# Reshaping a nanobody against a Bacteroidia endonuclease domain

Our target is an endonuclease domain-containing protein from Bacteroidia: MKYSEIKARASELRKNQTPSEKLLWQNLRKHKLIGKKFLRQHPIVYESRGNEHFFFVPDFYCAQVKLAVELDGKIHEKTIERDTHRDSILNSMGIRIVRINNEELMDMDSVLKRIELALKQ

Our starting binder is a nanobody: QVQLVESGGGLVQVGGSLRLSCVVSGSDLEYYRIGWYRQAPGKRREMVADITSKGRTNYAGSVKGRFTISRDNAKKTSYLQMNNVKPEDTGVYYCRLDAYGTYWGQGTQVTVSS

Computed backbone of the complex, before any changes:
Amino acid sequence: MKYSEIKARASELRKNQTPSEKLLWQNLRKHKLIGKKFLRQHPIVYESRGNEHFFFVPDFYCAQVKLAVELDGKIHEKTIERDTHRDSILNSMGIRIVRINNEELMDMDSVLKRIELALKQ
Amino acid sequence: QVQLVESGGGLVQVGGSLRLSCVVSGSDLEYYRIGWYRQAPGKRREMVADITSKGRTNYAGSVKGRFTISRDNAKKTSYLQMNNVKPEDTGVYYCRLDAYGTYWGQGTQVTVSS
Repeated sequence: MKYSEIKARASELRKNQTPSEKLLWQNLRKHKLIGKKFLRQHPIVYESRGNEHFFFVPDFYCAQVKLAVELDGKIHEKTIERDTHRDSILNSMGIRIVRINNEELMDMDSVLKRIELALKQ
Repeated sequence: QVQLVESGGGLVQVGGSLRLSCVVSGSDLEYYRIGWYRQAPGKRREMVADITSKGRTNYAGSVKGRFTISRDNAKKTSYLQMNNVKPEDTGVYYCRLDAYGTYWGQGTQVTVSS
């Protein structure tokens, strides 16, 4: 995917938030969680081949500690393989990924504690 | 460091039962989702079951009604009870913890024989 297409896709994702994204964002925005700044749908290029770029767009990203937060609804075998490969590359870049199922947001205090613990690592 | 160690794999007859355990060290289990995945030879790793920090369970359709996932936070352990096993349940079973990152165990082999 070309870089301009990456930027356009990220902008569309920011405009078309899911209910789960909106709910978690209300708790992360404005430095609410231990003073850390989160960006929504911030593209991270993890591999390039010529002018083709492979990118990861986490739901939320804290650059200060290189922590990405992903909200997952459903897991497929193709998703597992892609995520494992991508995560290995991202981990080599110093980026950690915390994955939270959408259903877990029913227990928001637990989710926020989990993210807080990750931020403090 | 966070480590996951699976155990309880082995040979089991069709229709039999087996209980897998995953012991987590280097982290509390309390706040984290933990799950079981499996990989048969030549196939992709697939989800079998997971359980949230509050005890909500999810199962792959192929194991629903036969397998039960559970957790014991005090022992930092997840269990996968496999009942009425079938030949297609053969594979390497992996524990996955979603904590400060995604952590995988080394896997334990389950072989279903007639």

Let's look at the site. The target presents a strand running from Arg96 to Asn101, an acidic patch of Glu103, Glu104 and Asp107, and a helix carrying Lys113, Arg114, Leu117 and Ala118. The nanobody meets these with its loops, CDR1, CDR2 and CDR3, while its framework rests near the target's Ile80. We number each chain sequentially, without an antibody numbering scheme.

All structures and binding outcomes here are computed predictions, untested by experiment. Each variant makes one substitution in the best design so far.

## Tyr100 to Arg

We begin in CDR3, changing Tyr100 to Arg. The tyrosine lies against the target's Leu117, Ala118 and Gln121. Per the model, this probably lowers affinity a great deal, so we keep the starting design. The variant has no reliable binding pose, perhaps because a long, charged side chain suits this partly nonpolar surface poorly.

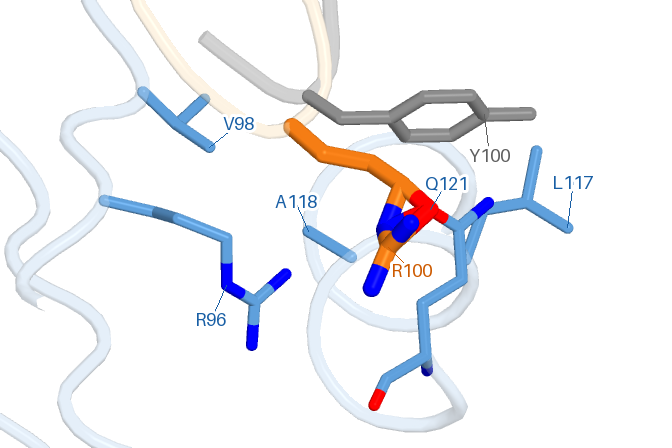
Tyr100 to Arg, with the old side chain gray, the new one orange, and target residues including Leu117, Ala118 and Gln121 blue. Here and below, any dashes link polar atoms that lie close in one sampled model; the text counts only contacts that most of the models share.

## Asp50 to Phe

In CDR2, Asp50 only grazes the target's Asn101. If we change it to Phe, the nanobody is predicted to bind far worse, and Asp50 stays. The model cannot place this variant with confidence. A light contact, it seems, need not mean there is room for a ring.

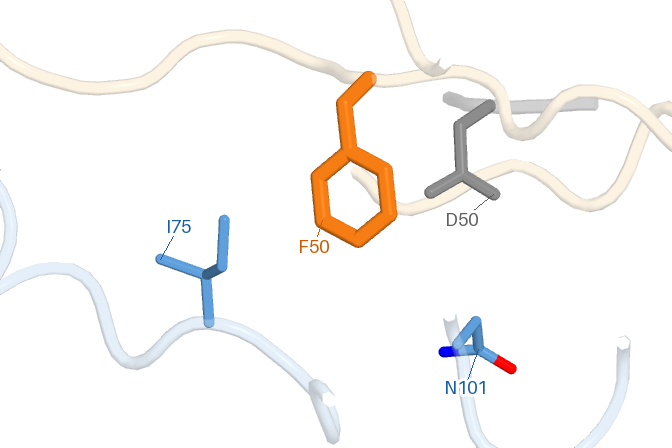
Asp50 to Phe, beside the target's Ile75 and Asn101.

## Asp50 to Tyr

What about Asp50 to Tyr, which brings a ring with a hydroxyl toward the same target Asn101? Predicted affinity stands far below that of the best design so far, and we set the variant aside. Again no convincing complex emerges. Both results could reflect added bulk or lost charge; the aspartate's slight contact doesn't tell us which.

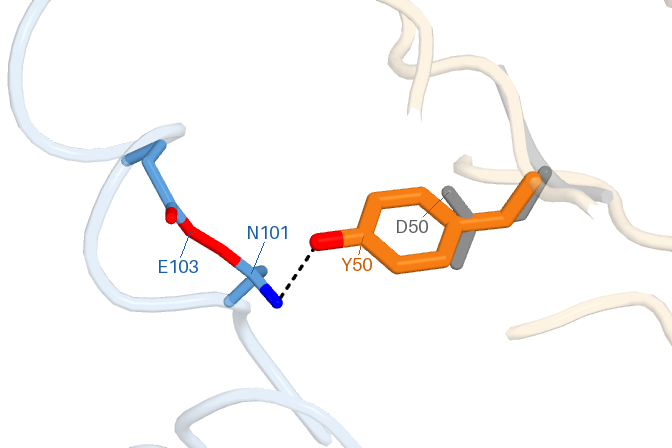
Asp50 to Tyr, beside the target's Asn101 and Glu103.

## Asp98 to Gln

CDR3's Asp98 makes a backbone hydrogen bond with the target's Arg114, and we replace it with Gln. This form is expected to grip the target much less tightly, so Asp98 remains. Its pose is uncertain. The short, acidic side chain may help shape the loop or complement the positive charge nearby.

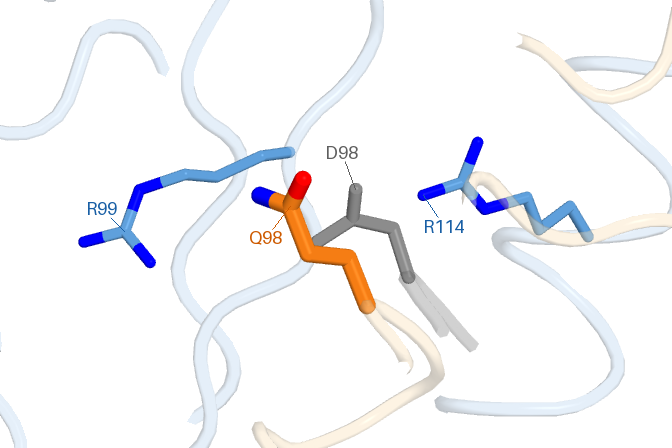
Asp98 to Gln, with the target's Arg99 and Arg114.

## Lys54 to Arg

Now we change CDR2's Lys54, which leans on the target's Asp107, to Arg. Per the model, this probably lowers affinity, and we keep the lysine. Arginine preserves the contact and adds a salt bridge to Asp107, but the binder's Tyr100 comes away from the target's Leu117. A local gain may be outweighed by a shift elsewhere.

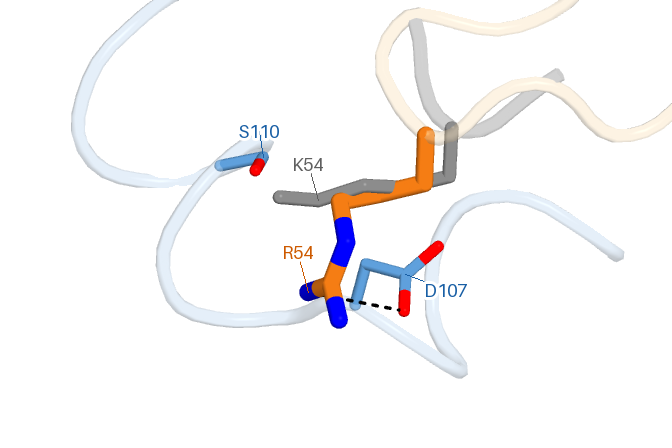
Lys54 to Arg, with the target's Asp107 and Ser110.

## Arg56 to His

Nearby, the binder's Arg56 just brushes the target's Met106. If we make it His, the model expects far worse binding, so Arg56 stays. No dependable pose is found. That faint contact hardly explains the drop, though losing a positive charge near the target's acidic patch could matter.

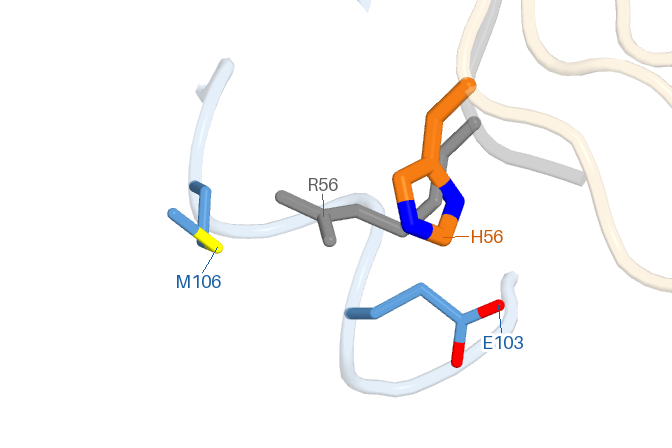
Arg56 to His, near the target's Glu103 and Met106.

## Arg33 to Phe

In CDR1 we change Arg33 to Phe. The arginine sits against the target's Asn101 and Glu104, hydrogen bonding to the former and forming a salt bridge with the latter, although the target's positive Arg114 is close. Computed affinity falls far below that of the best design so far, which we retain. The variant cannot be docked with any certainty, plausibly because phenylalanine supplies neither polar interaction.

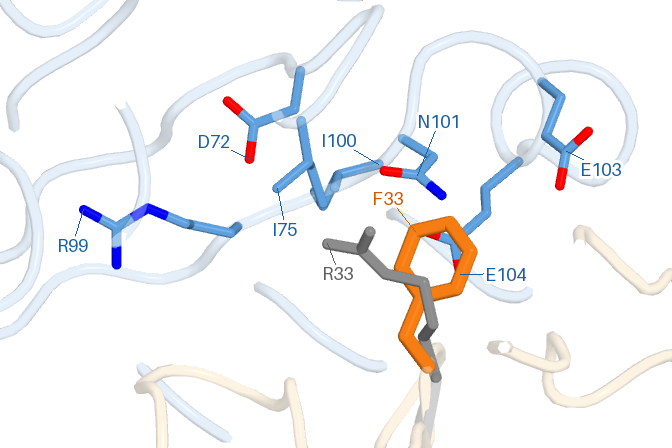
Arg33 to Phe, overlaid on the earlier design's pose, with target residues including Asn101, Glu103 and Glu104.

## Gly101 to Met

Back in CDR3, Gly101 scarcely reaches the target's Ile97, and we substitute Met. This form is predicted to grip more tightly, and it becomes the best design so far. Methionine settles against the target's Asn91 and Arg96, while the binder's Tyr31 gains contact with the target's Arg114. The flexible side chain probably covers surface that glycine leaves bare.

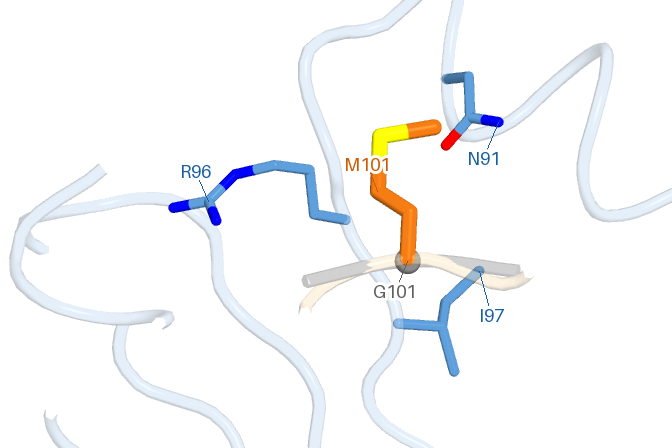
Gly101 to Met, with the target's Asn91, Arg96 and Ile97.

## Tyr32 to His

With Met101 in place, we change CDR1's Tyr32, which rests on the target's Arg114, to His. Per the model, this probably boosts affinity, and we carry it forward. Histidine rests on the same arginine. The smaller ring may fit more comfortably, but the contacts themselves don't explain the gain.

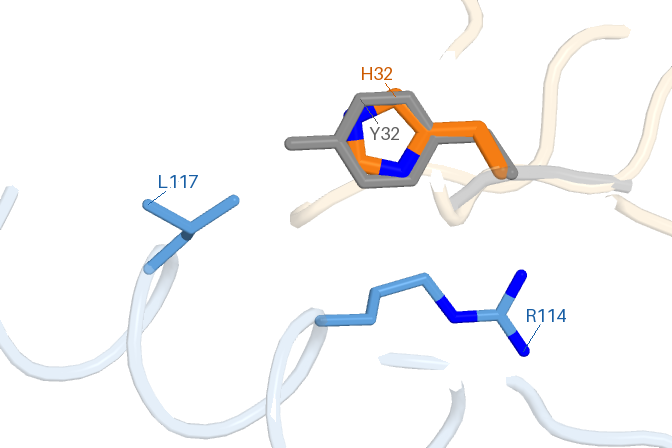
Tyr32 to His, beside the target's Arg114 and Leu117.

## Tyr100 to Ser

We return to the binder's Tyr100, now touching the target's Ala118 and Gln121. If we make it Ser, the nanobody is predicted to bind better, so Ser100 joins His32 and Met101. Serine keeps the Ala118 contact and hydrogen bonds to Gln121. The ring is apparently dispensable here, which suggests that arginine's earlier trouble comes from its own charge or length.

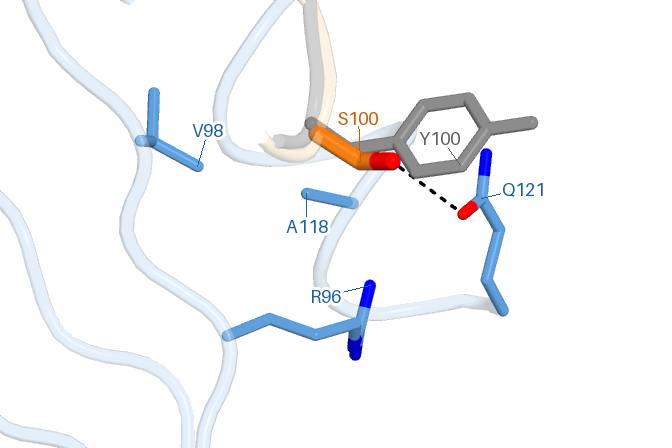
Tyr100 to Ser, with target residues including Ala118 and Gln121.

## Arg33 to Tyr

Next comes Arg33 to Tyr. At this stage the arginine touches the target's Asn101 and Glu104 and still forms its salt bridge to Glu104. Modelled affinity stands below that of the best design so far, so Arg33 stays. Tyrosine touches both residues, and the binder's Arg44 gains a hydrogen bond to the backbone of the target's Lys78. The salt bridge is gone, however, and that is the likely cost.

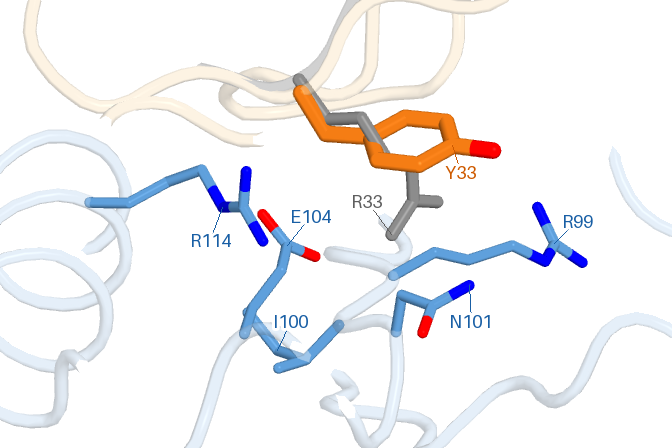
Arg33 to Tyr, with target residues including Asn101, Glu104 and Arg114.

## Ala99 to Thr

CDR3's Ala99 makes only glancing contact with the target's Val98 and Arg114, and we change it to Thr. This form is expected to hold the target far less tightly, and we leave it behind. Threonine skims the target's Ile97, Val98 and Arg99. The binder's Ser100 gains packing and a hydrogen bond with the target's Arg96, plus a backbone-to-backbone hydrogen bond with Ile97. Those gains don't explain the loss; possibly the branched side chain strains the loop.

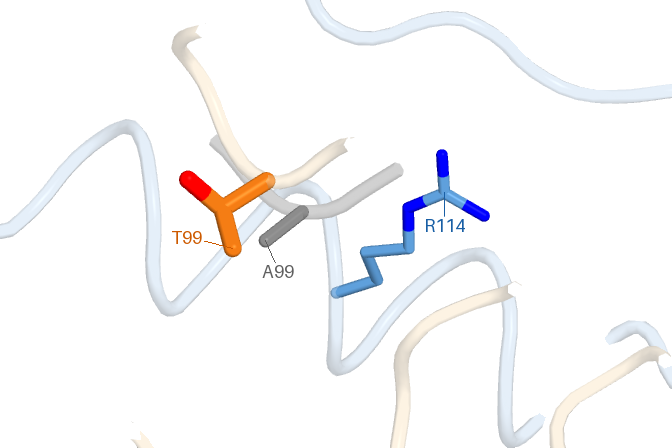
Ala99 to Thr, beside the target's Arg114.

## Tyr31 to Gly

Now we change CDR1's Tyr31 to Gly. The tyrosine stretches along the target's Ser110, Lys113, Arg114 and Leu117, with a backbone hydrogen bond to Arg114. Per the model, this probably weakens binding sharply, so we keep Tyr31. No trustworthy pose remains. Glycine presumably both removes the packing against the helix and loosens the loop.

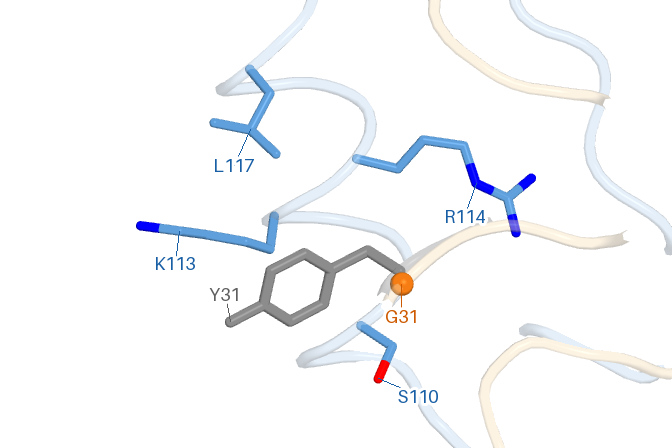
Tyr31 to Gly, overlaid on the earlier design's pose, with the target's Ser110, Lys113, Arg114 and Leu117.

## Ser53 to Met

CDR2's Ser53 lightly touches the target's Ser110. If we substitute Met, predicted binding is far worse, and Ser53 stays. Methionine presses against the target's Glu104 and Ser110, and the binder's Arg44 gains contact with the target's Glu81. More contact is evidently not enough. Perhaps the nonpolar side chain crowds Glu104, the partner of the binder's Arg33.

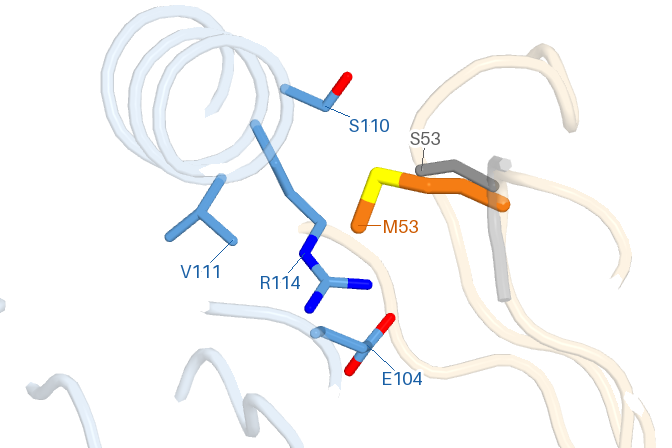
Ser53 to Met, with the target's Glu104, Ser110, Val111 and Arg114.

## Arg33 to Gln

Consider Arg33 to Gln, a neutral, polar replacement for the residue that touches the target's Asn101 and pairs with Glu104. Predicted affinity stands below that of the best design so far, so we again keep arginine. Glutamine touches both and hydrogen bonds to Asn101. Elsewhere, the binder's Asp98 meets the target's Arg99, while the binder's Asn58 loses its hydrogen bond to the target's Glu103. Phe, Tyr and Gln all lack a positive charge, which points to the salt bridge as the common loss.

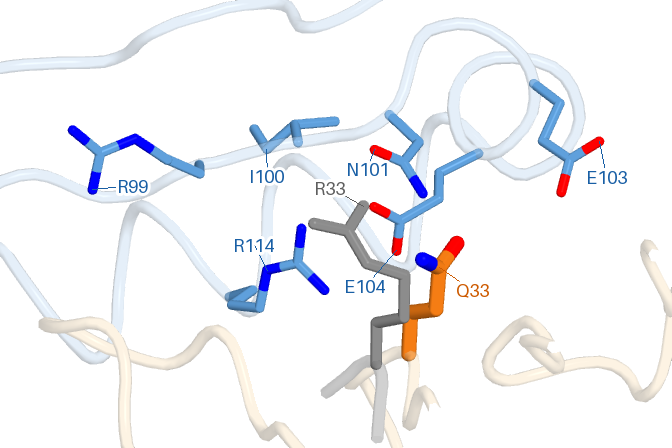
Arg33 to Gln, with target residues including Asn101, Glu103 and Glu104.

## Thr52 to Ile

CDR2's Thr52 lies against the target's Glu103 and Glu104, and we change it to Ile. This form is modelled to grip about as tightly, so we stay with threonine. Isoleucine retains only Glu104. The binder's Tyr31 also loses its packing against the target's Arg114 and Leu117, and the binder's Arg56 loses a salt bridge it has acquired with the target's Asp107. The contacts don't show why these losses cost so little.

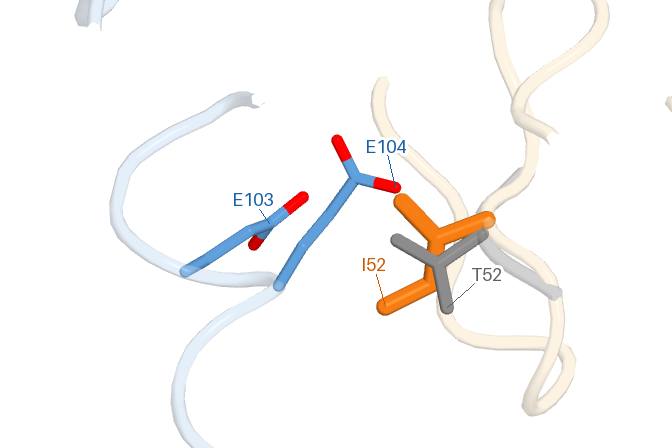
Thr52 to Ile, beside the target's Glu103 and Glu104.

## Lys54 to Ile

Here we change the binder's Lys54, still against the target's Asp107, to Ile. Per the model, this probably lowers affinity, and Lys54 stays. Isoleucine keeps that contact, but the binder's Arg56 loses its salt bridge to Asp107. The binder's Met101 regains the target's Asn91, while its framework Glu46 comes up against the target's like-charged Glu77. Unfavorable electrostatics may contribute, but since arginine also does worse here, lysine's shape probably matters along with its charge.

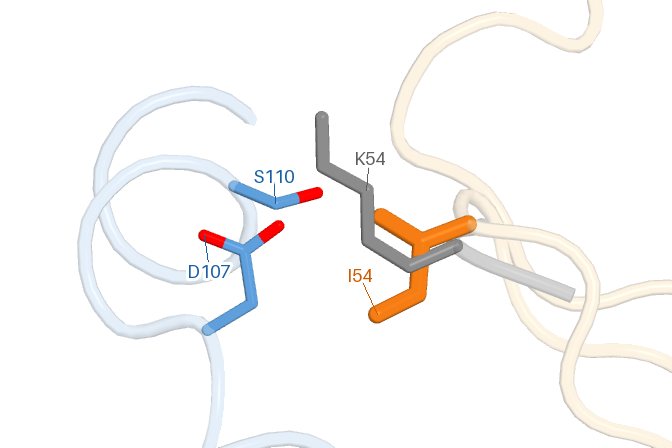
Lys54 to Ile, with the target's Asp107 and Ser110.

## The resulting design and what the target wants

The best design overall combines Gly101 to Met, Tyr32 to His and Tyr100 to Ser. It is predicted to bind far better than the start, with a confidently modelled interface.

Here is its sequence: QVQLVESGGGLVQVGGSLRLSCVVSGSDLEYHRIGWYRQAPGKRREMVADITSKGRTNYAGSVKGRFTISRDNAKKTSYLQMNNVKPEDTGVYYCRLDASMTYWGQGTQVTVSS

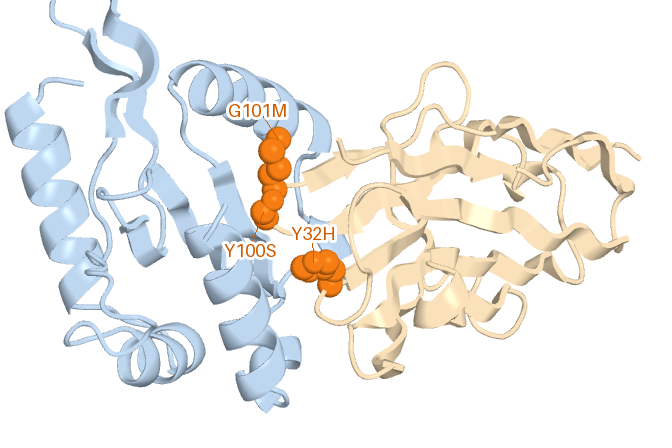
The whole final complex, with the target pale blue, the binder pale orange and the side chains that differ from the start as orange spheres.

So what do the predictions favor? Facing the target's acidic patch, they favor particular positive side chains: the binder's Arg33 paired with the target's Glu104, and its Lys54 and Arg56 beside the target's Asp107. Along the target's helix, they favor the binder's broad Tyr31 ring, His32 against the target's Arg114, and a small, polar Ser100 that can hydrogen bond to the target's Gln121. Toward the strand, they favor a flexible Met101 reaching the target's Arg96. Binder position 52 appears to accept either Thr or Ile.

The predictions argue against neutralizing the binder's Arg33, stripping the ring from Tyr31, exchanging Asp98 for Gln or putting Arg at 100. They also disfavor the bulkier residues tried at Asp50, Ser53 and Ala99. Among the lightly touching positions we enlarge, only 101 benefits, so an apparent gap at this interface is a poor guide to where more side chain will help.